# Fitting an antibody to a charged patch on a bacterial methyltransferase

A surface that mixes charged and nonpolar groups poses a chemical problem: a binder must cover the greasy parts without stranding nearby polar groups away from water. This site on bacterial methylated-DNA--[protein]-cysteine S-methyltransferase is such a surface, with lysines, arginines and glutamates among the hydrophobic residues of its helices and loops.

Target sequence: MEIAPTLFQKRVYNFVRTIPKGKTMSYAQVAEAIGRPRAYRAVGNALNRNPYILEVPCHRVIRSDGSIGGFNSGTARKKTLLRAEGAI

Starting antibody Fv: VH: QVQLVQSGAEVKKPGSSVKVSCKASGYRFSIGSISWVRQAPGQGLEYLGIILPIFSESNYNEKFKGRVTITADKSTSTAYMELSSLRSEDTAVYYCARSYFGGPVGGGAFDVWGQGTMVTVSS VL: DVVMTQSPLSLPVTLGQPASISCRSSQSLPDRFGLVRLYWFQQRPGQSPRRLIYEASNRDSGVPDRFSGSGSGTDFTLKISRVEAEDVGVYYCMQAEYYPPTFGQGTKLEIK

Predicted structure:
């Protein structure tokens, strides 16, 4: 059963799909960019639940200290995607 | 409050260049983007390109590729647009506008505009 | 480039009467996550453009509720339920789904 995304999730996904290949943003930067600067944990949760993996490149969102953070397909795959794109 | 303040009017000769500045305030400049749009007298709006300061990356409308350069200085929260090899057809008001590819809450495409800079190209 | 076609280009309106402006795109604009990248701007005489509507149907803060946007796919509409003297100006639609963003030709609204 597929659950429709909330408005907050839609804002996150719609913004993150614009992060260019080879570039990254932090969860806090994404939260600030969508007008919810304190909601960085909620951004992380929205990206972890992302049902649009081919369209929304959630792997391009990382922690503010540069560490990878979580990924619904595992941290190793996230690193692989970022290295293939030249982001890390 | 968010503001974009542009440099003053310019009169230029054909073949020269012009550089227009756009100083942003009231928001975190590094996470926004600045687009440039022009309007010839009595005409509509025409997109030139964008700078994404967070990535130090610019993209241009193909029509202007090779003549337009868009840059940003994060330390002064200022974007710049330089148009070279000026022709009389480049006479227009040049606007900067805030935009994101994905947009902030409220769909951030061109939500705040500068006051415009008149550039007149005449011999 | 996506071509945005506005109709009419000139719109004389009697004060207090409704006005409607059509905008048609040469390509369908996806309703990505319910957020269509279609925008409406107003340019009053001698002023910079001002955004009125974002994502086809959402009013910006401070925009009177007599303005409304609607549409999907290739067909979009801006409506003014009761035209006031301050509404004089040129109205532009813009798509920002496909690069580069492109504007319609503009619709000049005048009081007759």
């Amino acid at each position: 059963m597929e659950i429709a995304p909330t408005l907050f999730q839609k804002r996150v996904y719609n913004f993150v799909r614009t992060i260019p290949k080879g570039k990254t943003m932090s969860y806090a930067q994404v939260a600030e960019a969508i007008g919810r600067p304190r909601a960085y944990r909620a951004v992380g949760n929205a990206l972890n639940r992302n049902p649009y993996i081919l369209e929304v490149p959630c792997h391009r969102v990382i922690r503010s200290d540069g560490s990878i953070g979580g990924f619904n397909s595992g941290t190793a795959r996230k690193k692989t995607l970022l290295r293939a794109e030249g982001a890390i | 409050q968010v503001q974009l303040v542009q440099s003053g009017a310019e009169v230029k000769k054909p073949g020269s260049s012009v550089k227009v500045s756009c100083k942003a305030s009231g928001y975190r400049f590094s996470i926004g983007s600045i687009s440039w749009v022009r309007q010839a007298p009595g005409q509509g709006l025409e997109y030139l390109g964008i700078i994404l300061p967070i990535f130090s990356e610019s993209n241009y409308n193909e029509k202007f590729k090779g003549r337009v350069t868009i840059t940003a200085d994060k330390s002064t929260s200022t974007a710049y647009m330089e148009l070279s090899s000026l022709r009389s057809e480049d006479t227009a008001v040049y606007y900067c506008a805030r935009s994101y590819f994905g947009g902030p809450v409220g769909g951030g495409a061109f939500d705040v505009w500068g006051q415009g800079t008149m550039v007149t190209v005449s011999s | 480039d996506v071509v945005m076609t506005q109709s009419p280009l000139s719109l004389p309106v009697t004060l207090g009467q409704p006005a409607s402006i059509s905008c048609r795109s040469s390509q369908s604009l996806p309703d990505r996550f319910g957020l269509v990248r279609l925008y409406w701007f107003q340019q009053r005489p001698g002023q910079s453009p001002r955004r009125l509507i974002y994502e086809a149907s959402n009013r910006d803060s401070g925009v009177p509720d007599r303005f409304s946007g609607s549409g999907s796919g290739t067909d979009f509409t801006l409506k003014i339920s009761r035209v006031e003297a301050e509404d004089v100006g040129v109205y532009y639609c813009m798509q920002a789904e496909y690069y580069p963003p492109t504007f319609g030709q503009g619709t000049k609204l005048e009081i007759k």

All structures and outcomes here are computational predictions, and none has been tested experimentally. Antibody residues carry H: for the heavy chain or L: for the light chain and are numbered sequentially along each; target residues have no prefix. Each design is built on and compared with the reference, the best design so far, and its mutations are kept only if it improves on it.

## Design 1: H:F101Q + L:F33Q

Two rings become amides. H:Phe101, in CDR-H3, rests on Thr18, while L:Phe33, in CDR-L1, lies against Lys10, Tyr13, Asn14, Arg17, Tyr52 and Val56. Predicted affinity falls. The complex cannot be modelled reliably, so lost nonpolar contact is only a plausible explanation.

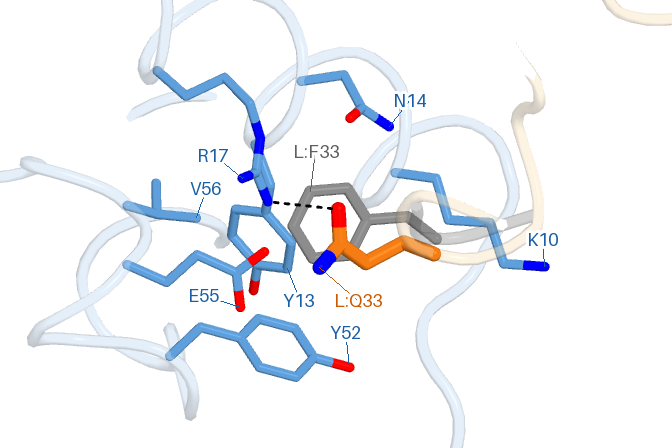
L:F33Q near Tyr13, Arg17 and Tyr52, with the old side chain gray, the new one orange and target residues blue. Dashes in these pictures mark polar contacts in a single prediction; the text follows the consensus of the predictions, so the two can differ.

## Design 2: H:F55M + H:Y100P

H:Phe55, in CDR-H2, covers Pro20, Lys23 and Met25, and H:Tyr100 touches Phe15. Replacing them is expected to hurt. No dependable pose emerges; methionine may fit less well than a flat ring, or proline may distort CDR-H3.

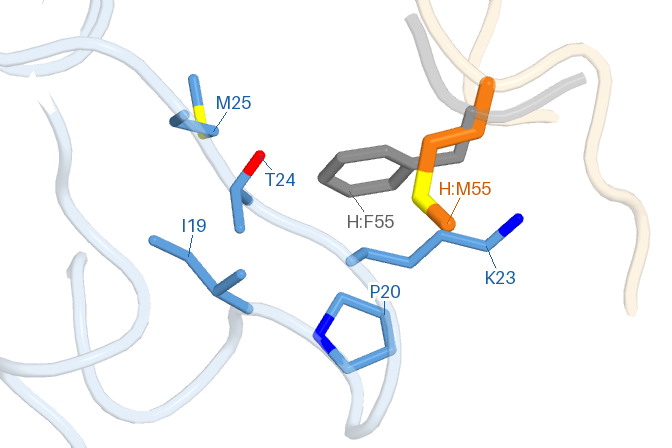
H:F55M overlaid on the reference pose, near Pro20, Lys23 and Met25.

## Design 3: H:I31H + H:F101H + L:R32D

H:Ile31 contacts Glu32 and Ala33, H:Phe101 contacts Thr18, and L:Arg32 forms a salt bridge with Glu55 beside Arg17. The predicted effect is strongly negative. The new contacts are uncertain, though an aspartate facing Glu55 could turn attraction into repulsion.

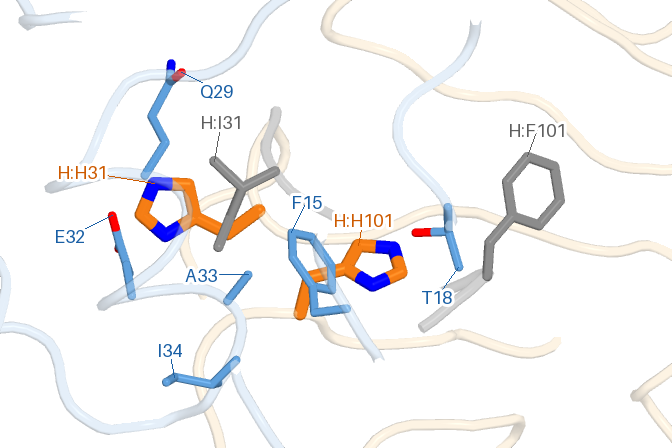
H:F101H and H:I31H overlaid on the reference pose, near Thr18, Glu32 and Ala33.

## Design 4: H:F101R + L:E55D

The ring on Thr18 becomes a cation, and L:Glu55, which pairs with Arg11, is shortened. Predicted affinity falls, and the antibody's placement is unclear. Burying arginine could be costly, or aspartate might not reach Arg11.

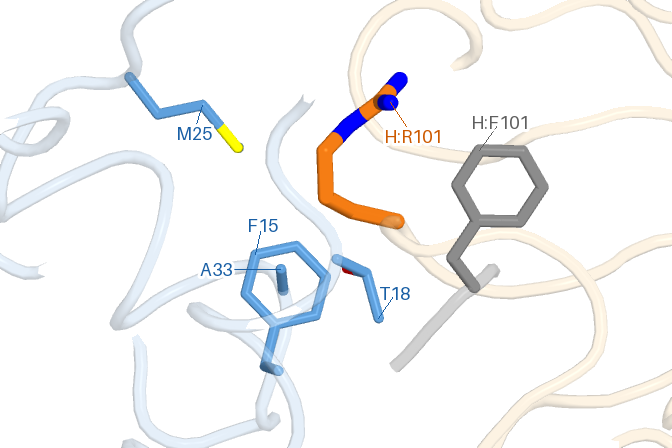
H:F101R overlaid on the reference pose, near Phe15 and Thr18.

## Design 5: H:R28H

H:Arg28, in CDR-H1, forms a salt bridge with Glu32. With histidine there, predicted affinity is about the same. The ring touches Glu32 and hydrogen-bonds to it, which may compensate for the lost charge pair. The reference keeps arginine.

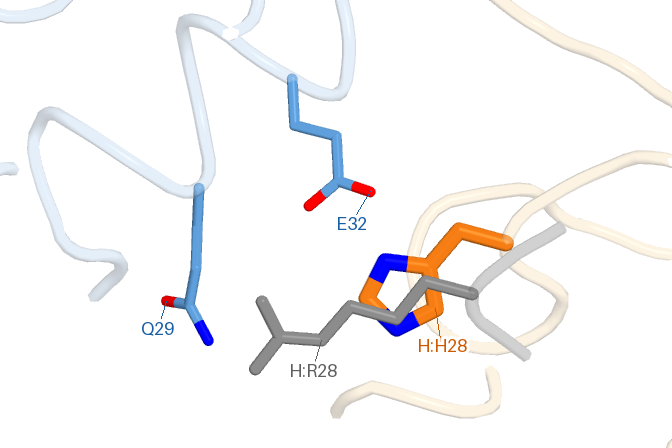
H:R28H beside Gln29 and Glu32.

## Design 6: H:P104D

H:Pro104 only grazes Ala33 and Ile34. The predicted effect is neutral. Aspartate finds no lasting partner, and a new backbone hydrogen bond between H:Gly103 and Ile34 brings no evident net benefit.

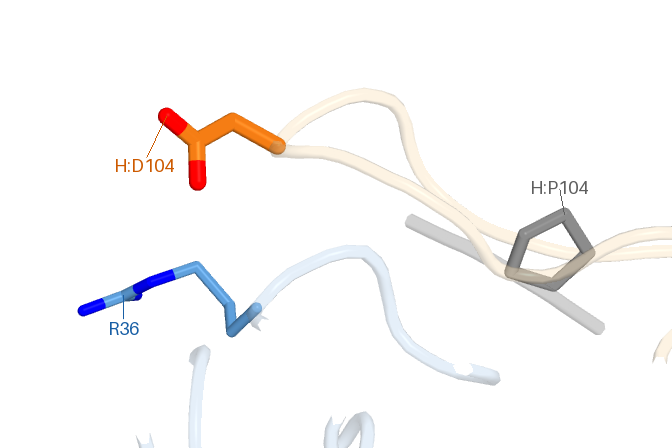
H:P104D near Arg36, with the reference overlaid on the new pose.

## Design 7: H:F55L + H:F101L

Leucines replace the ring over Pro20, Lys23 and Met25 and the ring on Thr18. Predicted affinity falls sharply, with no trustworthy pose. Since leucine is also nonpolar, hydrophobicity alone seems insufficient: at least one position probably needs a ring's size or flatness.

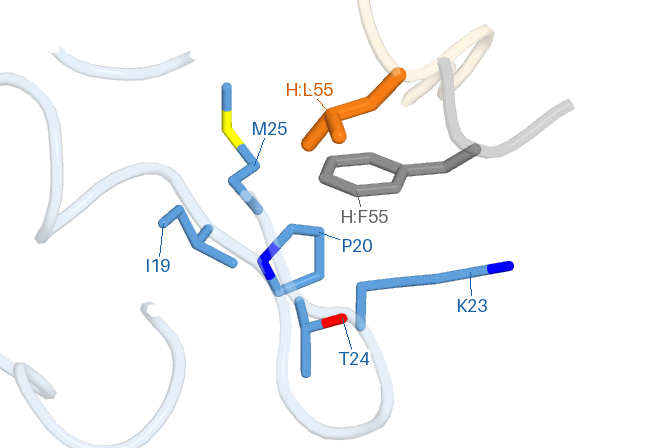
H:F55L beside Pro20, Lys23 and Met25.

## Design 8: H:E57F + H:V105N

H:Glu57 skims Pro20 and Lys23, and H:Val105 brushes Ile34. The pair is expected to help, and this becomes the reference. H:Phe57 settles against Pro20, while H:Asn105 has no consistent contact. H:Phe101 gains Asn14, although L:Phe33 loses it and H:Ile54 eases off Met25. Aromatic faces suit proline rings, making H:Phe57 a plausible contributor, but neither mutation is tested alone.

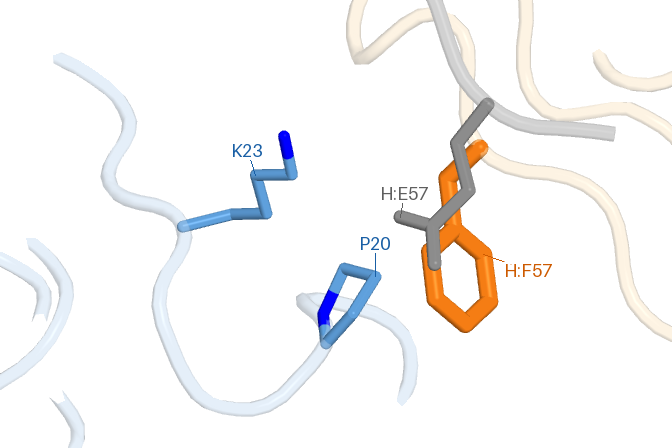
H:E57F beside Pro20 and Lys23.

## Design 9: H:G102A + L:Y54G

H:Gly102 makes a backbone-to-backbone hydrogen bond with Ala33; framework residue L:Tyr54 has no persistent target contact. The predicted effect is negative. Alanine loses that bond, H:Phe101 leaves Thr18, and L:Arg37 loses a hydrogen bond to Asn14, despite gains elsewhere. The added methyl may shift CDR-H3, or removing tyrosine may deprive it of support.

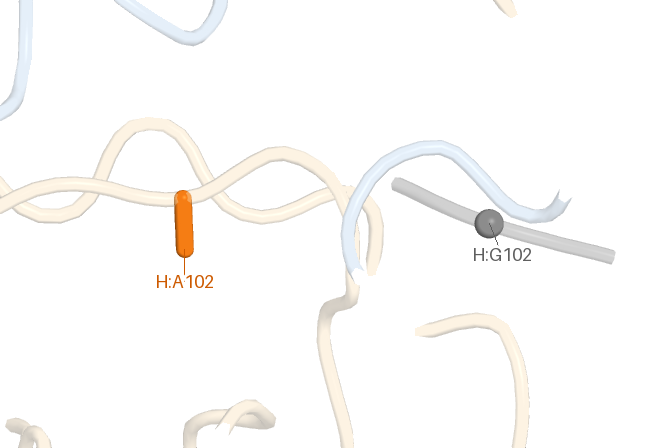
H:G102A, with the reference overlaid on the new pose and no target residue close enough to draw.

## Design 10: H:F55R + L:F33E + L:L35D

Three nonpolar residues become charged: H:Phe55 on the patch around Pro20, L:Phe33 against Tyr13, Arg17, Tyr52 and Val56, and L:Leu35 against Lys10 and Asn14. Predicted affinity holds roughly level, and the reference stands. However, the antibody docks differently: H:Arg55 meets Pro51, L:Glu33 pairs with Arg36, and L:Asp35 hydrogen-bonds to the backbone of Leu7 and Phe8. This says little about whether the original site tolerates these charges.

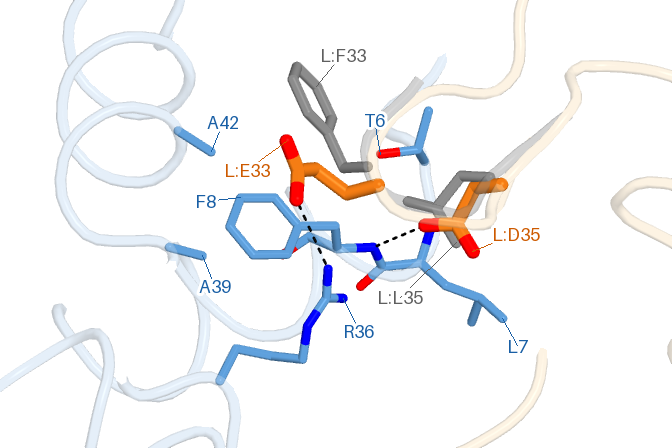
L:F33E and L:L35D near Leu7, Phe8 and Arg36, with the reference overlaid on the new pose.

## Design 11: H:I54F

H:Ile54, in CDR-H2, scarcely reaches Met25 and Gln29. With phenylalanine, predicted affinity rises, and the mutation joins the reference. The ring lies against both residues, and H:Asn105 gains a backbone hydrogen bond to Arg11. This single mutation earns the credit, probably because its longer reach fills a gap beside methionine, a good partner for aromatic rings.

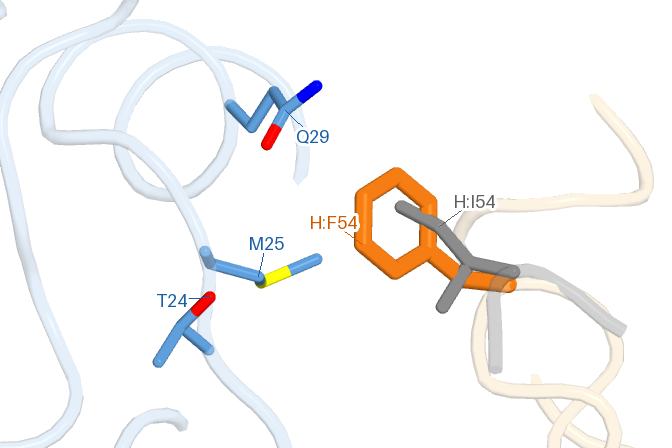
H:I54F beside Thr24, Met25 and Gln29.

## Design 12: H:F101G + L:R32W + L:R37Y

H:Phe101 now covers Asn14, Phe15 and Thr18, L:Arg32 pairs with Glu55, and L:Arg37 hydrogen-bonds to the side chain and backbone of Asn14. The predicted effect is strongly negative. Both new rings touch Arg17, and L:Tyr37 hydrogen-bonds to Asn14 and Arg17, but glycine makes little contact. The salt bridge disappears, as do CDR-H3's backbone bonds to Ala33 and Arg11. These losses probably outweigh any relief of repulsion near Arg17.

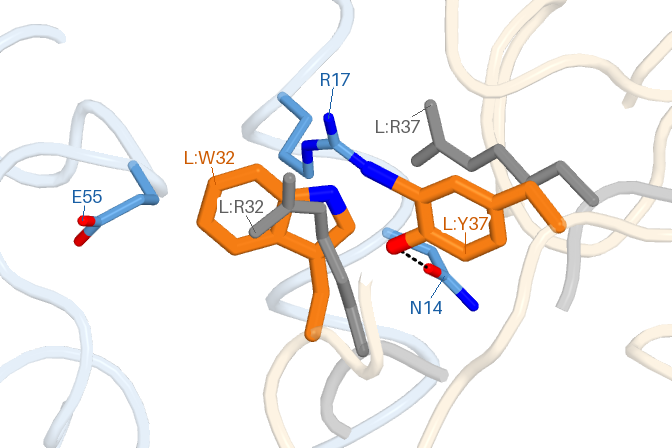
L:R32W and L:R37Y beside Asn14, Arg17 and Glu55.

## Design 13: H:F101Y

A hydroxyl is added to the ring on Asn14, Phe15 and Thr18. Predicted affinity is essentially unchanged, so the reference keeps phenylalanine. Tyrosine touches the same residues, suggesting that the shared ring does the work.

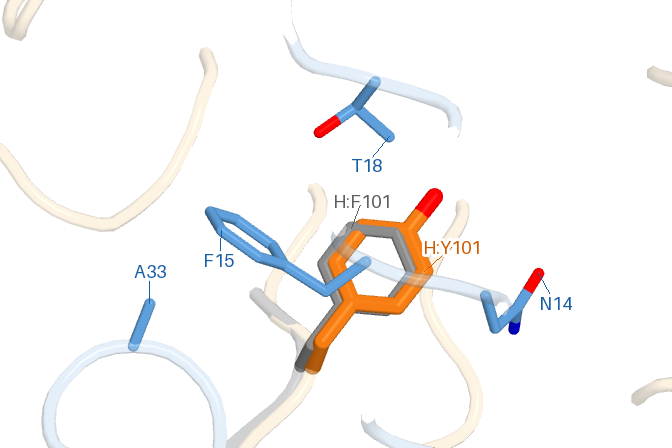
H:F101Y beside Asn14, Phe15 and Thr18.

## Design 14: H:R28N + H:F101W + L:F33R

H:Arg28 pairs with Glu32, H:Phe101 lies on the helix around Phe15, and L:Phe33 contacts Tyr13, Arg17, Tyr52, Glu55 and Val56. The combination is expected to hurt badly. No reliable structure shows why; tryptophan may be too bulky, arginine may repel Arg17, or asparagine may fall short of Glu32.

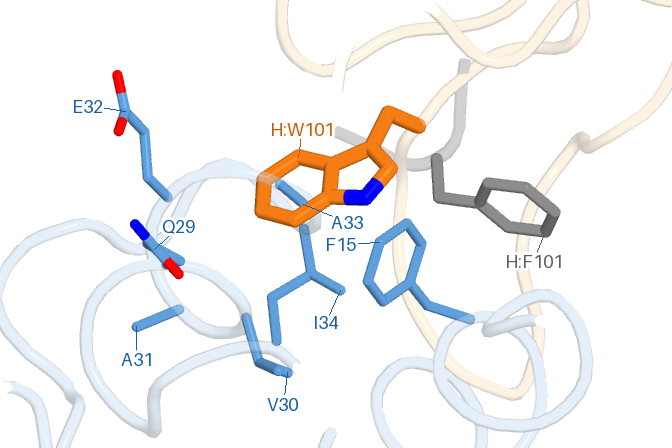
H:F101W overlaid on the reference pose, near Phe15, Glu32 and Ala33.

## Design 15: H:F55W + H:Y100F + H:F101T

H:Phe55 covers Ile19, Pro20, Lys23 and Met25, H:Tyr100 grazes Ala33, and H:Phe101 spans Asn14, Phe15 and Thr18. Predicted affinity falls. Tryptophan keeps its patch and hydrogen-bonds to the Thr24 backbone, and H:Phe100 reaches Thr18, but threonine merely brushes Ala33. Losing the H:Phe101 ring may cost more than these gains repay.

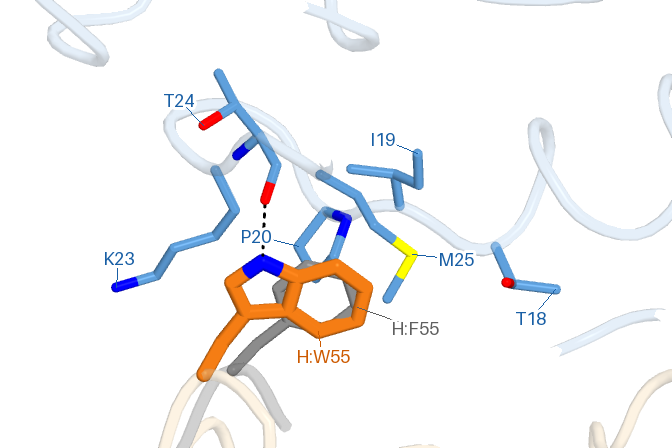
H:F55W beside Pro20, Thr24 and Met25.

## Design 16: H:Y100L + L:R37M

H:Tyr100 lightly touches Ala33, while L:Arg37 hydrogen-bonds to Asn14 and lies against Arg17. Predicted affinity falls steeply. Leucine reaches Phe15 and Thr18, but methionine cannot replace arginine's hydrogen bonds, and CDR-H3 loses its backbone bonds to Ala33 and Arg11. Design 12 loses these too, suggesting that L:Arg37 helps position that loop.

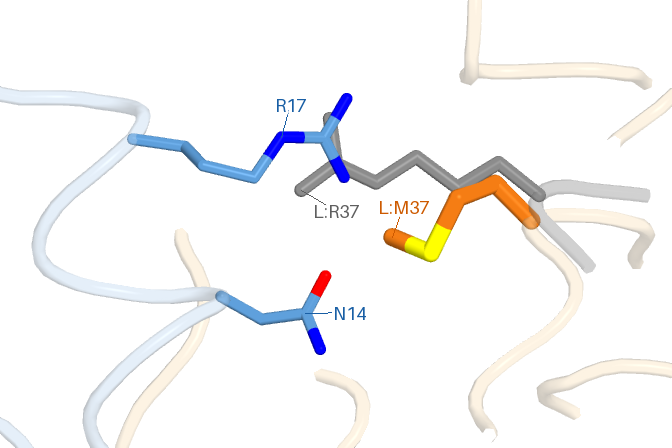
L:R37M beside Asn14 and Arg17.

## Design 17: H:L52Q + H:F101Y + H:G103A

H:Leu52 rests on Pro20, H:Phe101 covers Asn14, Phe15 and Thr18, and H:Gly103 just reaches Arg11. The predicted effect is positive, and all three mutations enter the reference. Glutamine stays on Pro20 and adds a hydrogen bond to the Thr18 backbone, tyrosine preserves the ring's contacts, and the H:Ala103 backbone bonds to Arg11 in place of H:Asn105. L:Phe33 shifts from Tyr13 and Arg17 toward Ala4, Pro5 and Lys10. Since tyrosine alone is neutral in design 13, the gain probably involves one or both of the other mutations.

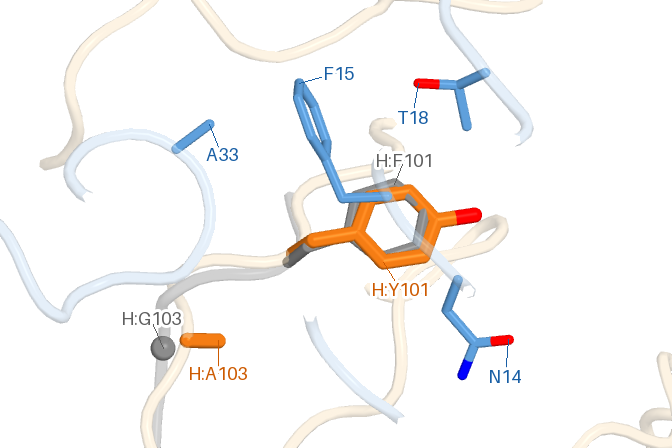
H:F101Y and H:G103A, with Asn14, Phe15, Thr18 and Ala33.

## Design 18: H:Y100F + H:G102S

H:Tyr100 now has no stable target contact, while H:Gly102 bonds to the Ala33 backbone. The pair is expected to hurt. H:Phe100 remains unengaged, and serine touches Ile34 but loses the Ala33 bond. Hydrogen bonds from H:Ala103 and H:Pro104 to Arg11, and from L:Glu55 to Asn14, also vanish. Together with design 9, this suggests that the loop needs glycine's small size or conformational freedom.

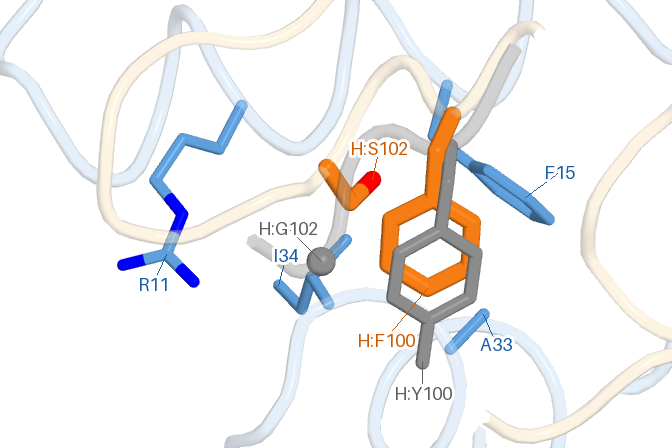
H:G102S and H:Y100F near Arg11, Ala33 and Ile34, with the reference overlaid on the new pose.

## What this target wants from a binder

Design 17 is the best overall, carrying H:L52Q + H:I54F + H:E57F + H:F101Y + H:G103A + H:V105N. Its predicted affinity is far above that of the starting antibody, although confidence in the modelled interface is only moderate.

Final sequence: VH: QVQLVQSGAEVKKPGSSVKVSCKASGYRFSIGSISWVRQAPGQGLEYLGIIQPFFSFSNYNEKFKGRVTITADKSTSTAYMELSSLRSEDTAVYYCARSYYGAPNGGGAFDVWGQGTMVTVSS VL: DVVMTQSPLSLPVTLGQPASISCRSSQSLPDRFGLVRLYWFQQRPGQSPRRLIYEASNRDSGVPDRFSGSGSGTDFTLKISRVEAEDVGVYYCMQAEYYPPTFGQGTKLEIK

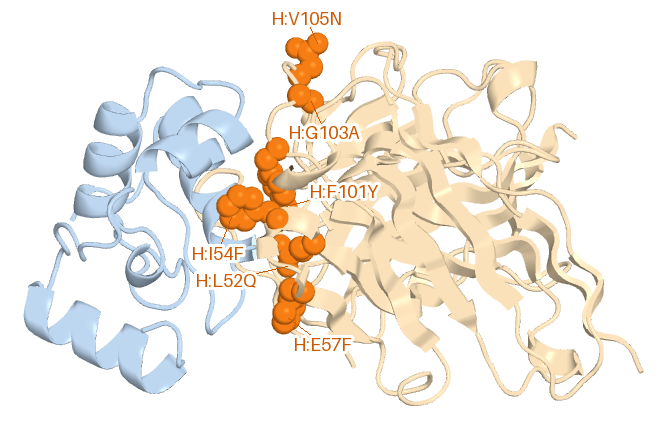
The final complex, with the target pale blue, the binder pale orange and side chains that differ from the start as orange spheres.

The predictions favor an aromatic CDR-H2, with H:Phe54, H:Phe55 and H:Phe57 covering the surface around Pro20 and Met25, and H:Gln52 bonding to the Thr18 backbone. Only the benefit of H:Phe54 is shown in isolation. In CDR-H3, they favor H:Phe101 or H:Tyr101 against Asn14, Phe15 and Thr18, followed by H:Gly102 and a backbone able to reach Ala33 and Arg11.

Around these contacts, they favor polar partners: L:Arg37 for Asn14, L:Arg32 for Glu55, L:Glu97 for Arg17, and H:Arg28 or histidine for Glu32.

They discourage giving up the six-membered rings of H:Phe55, H:Tyr101 or L:Phe33 in this pose, enlarging H:Gly102, or removing the light-chain arginines merely because they sit near Arg17. These cautions come from combined mutations, so each position's share remains an inference.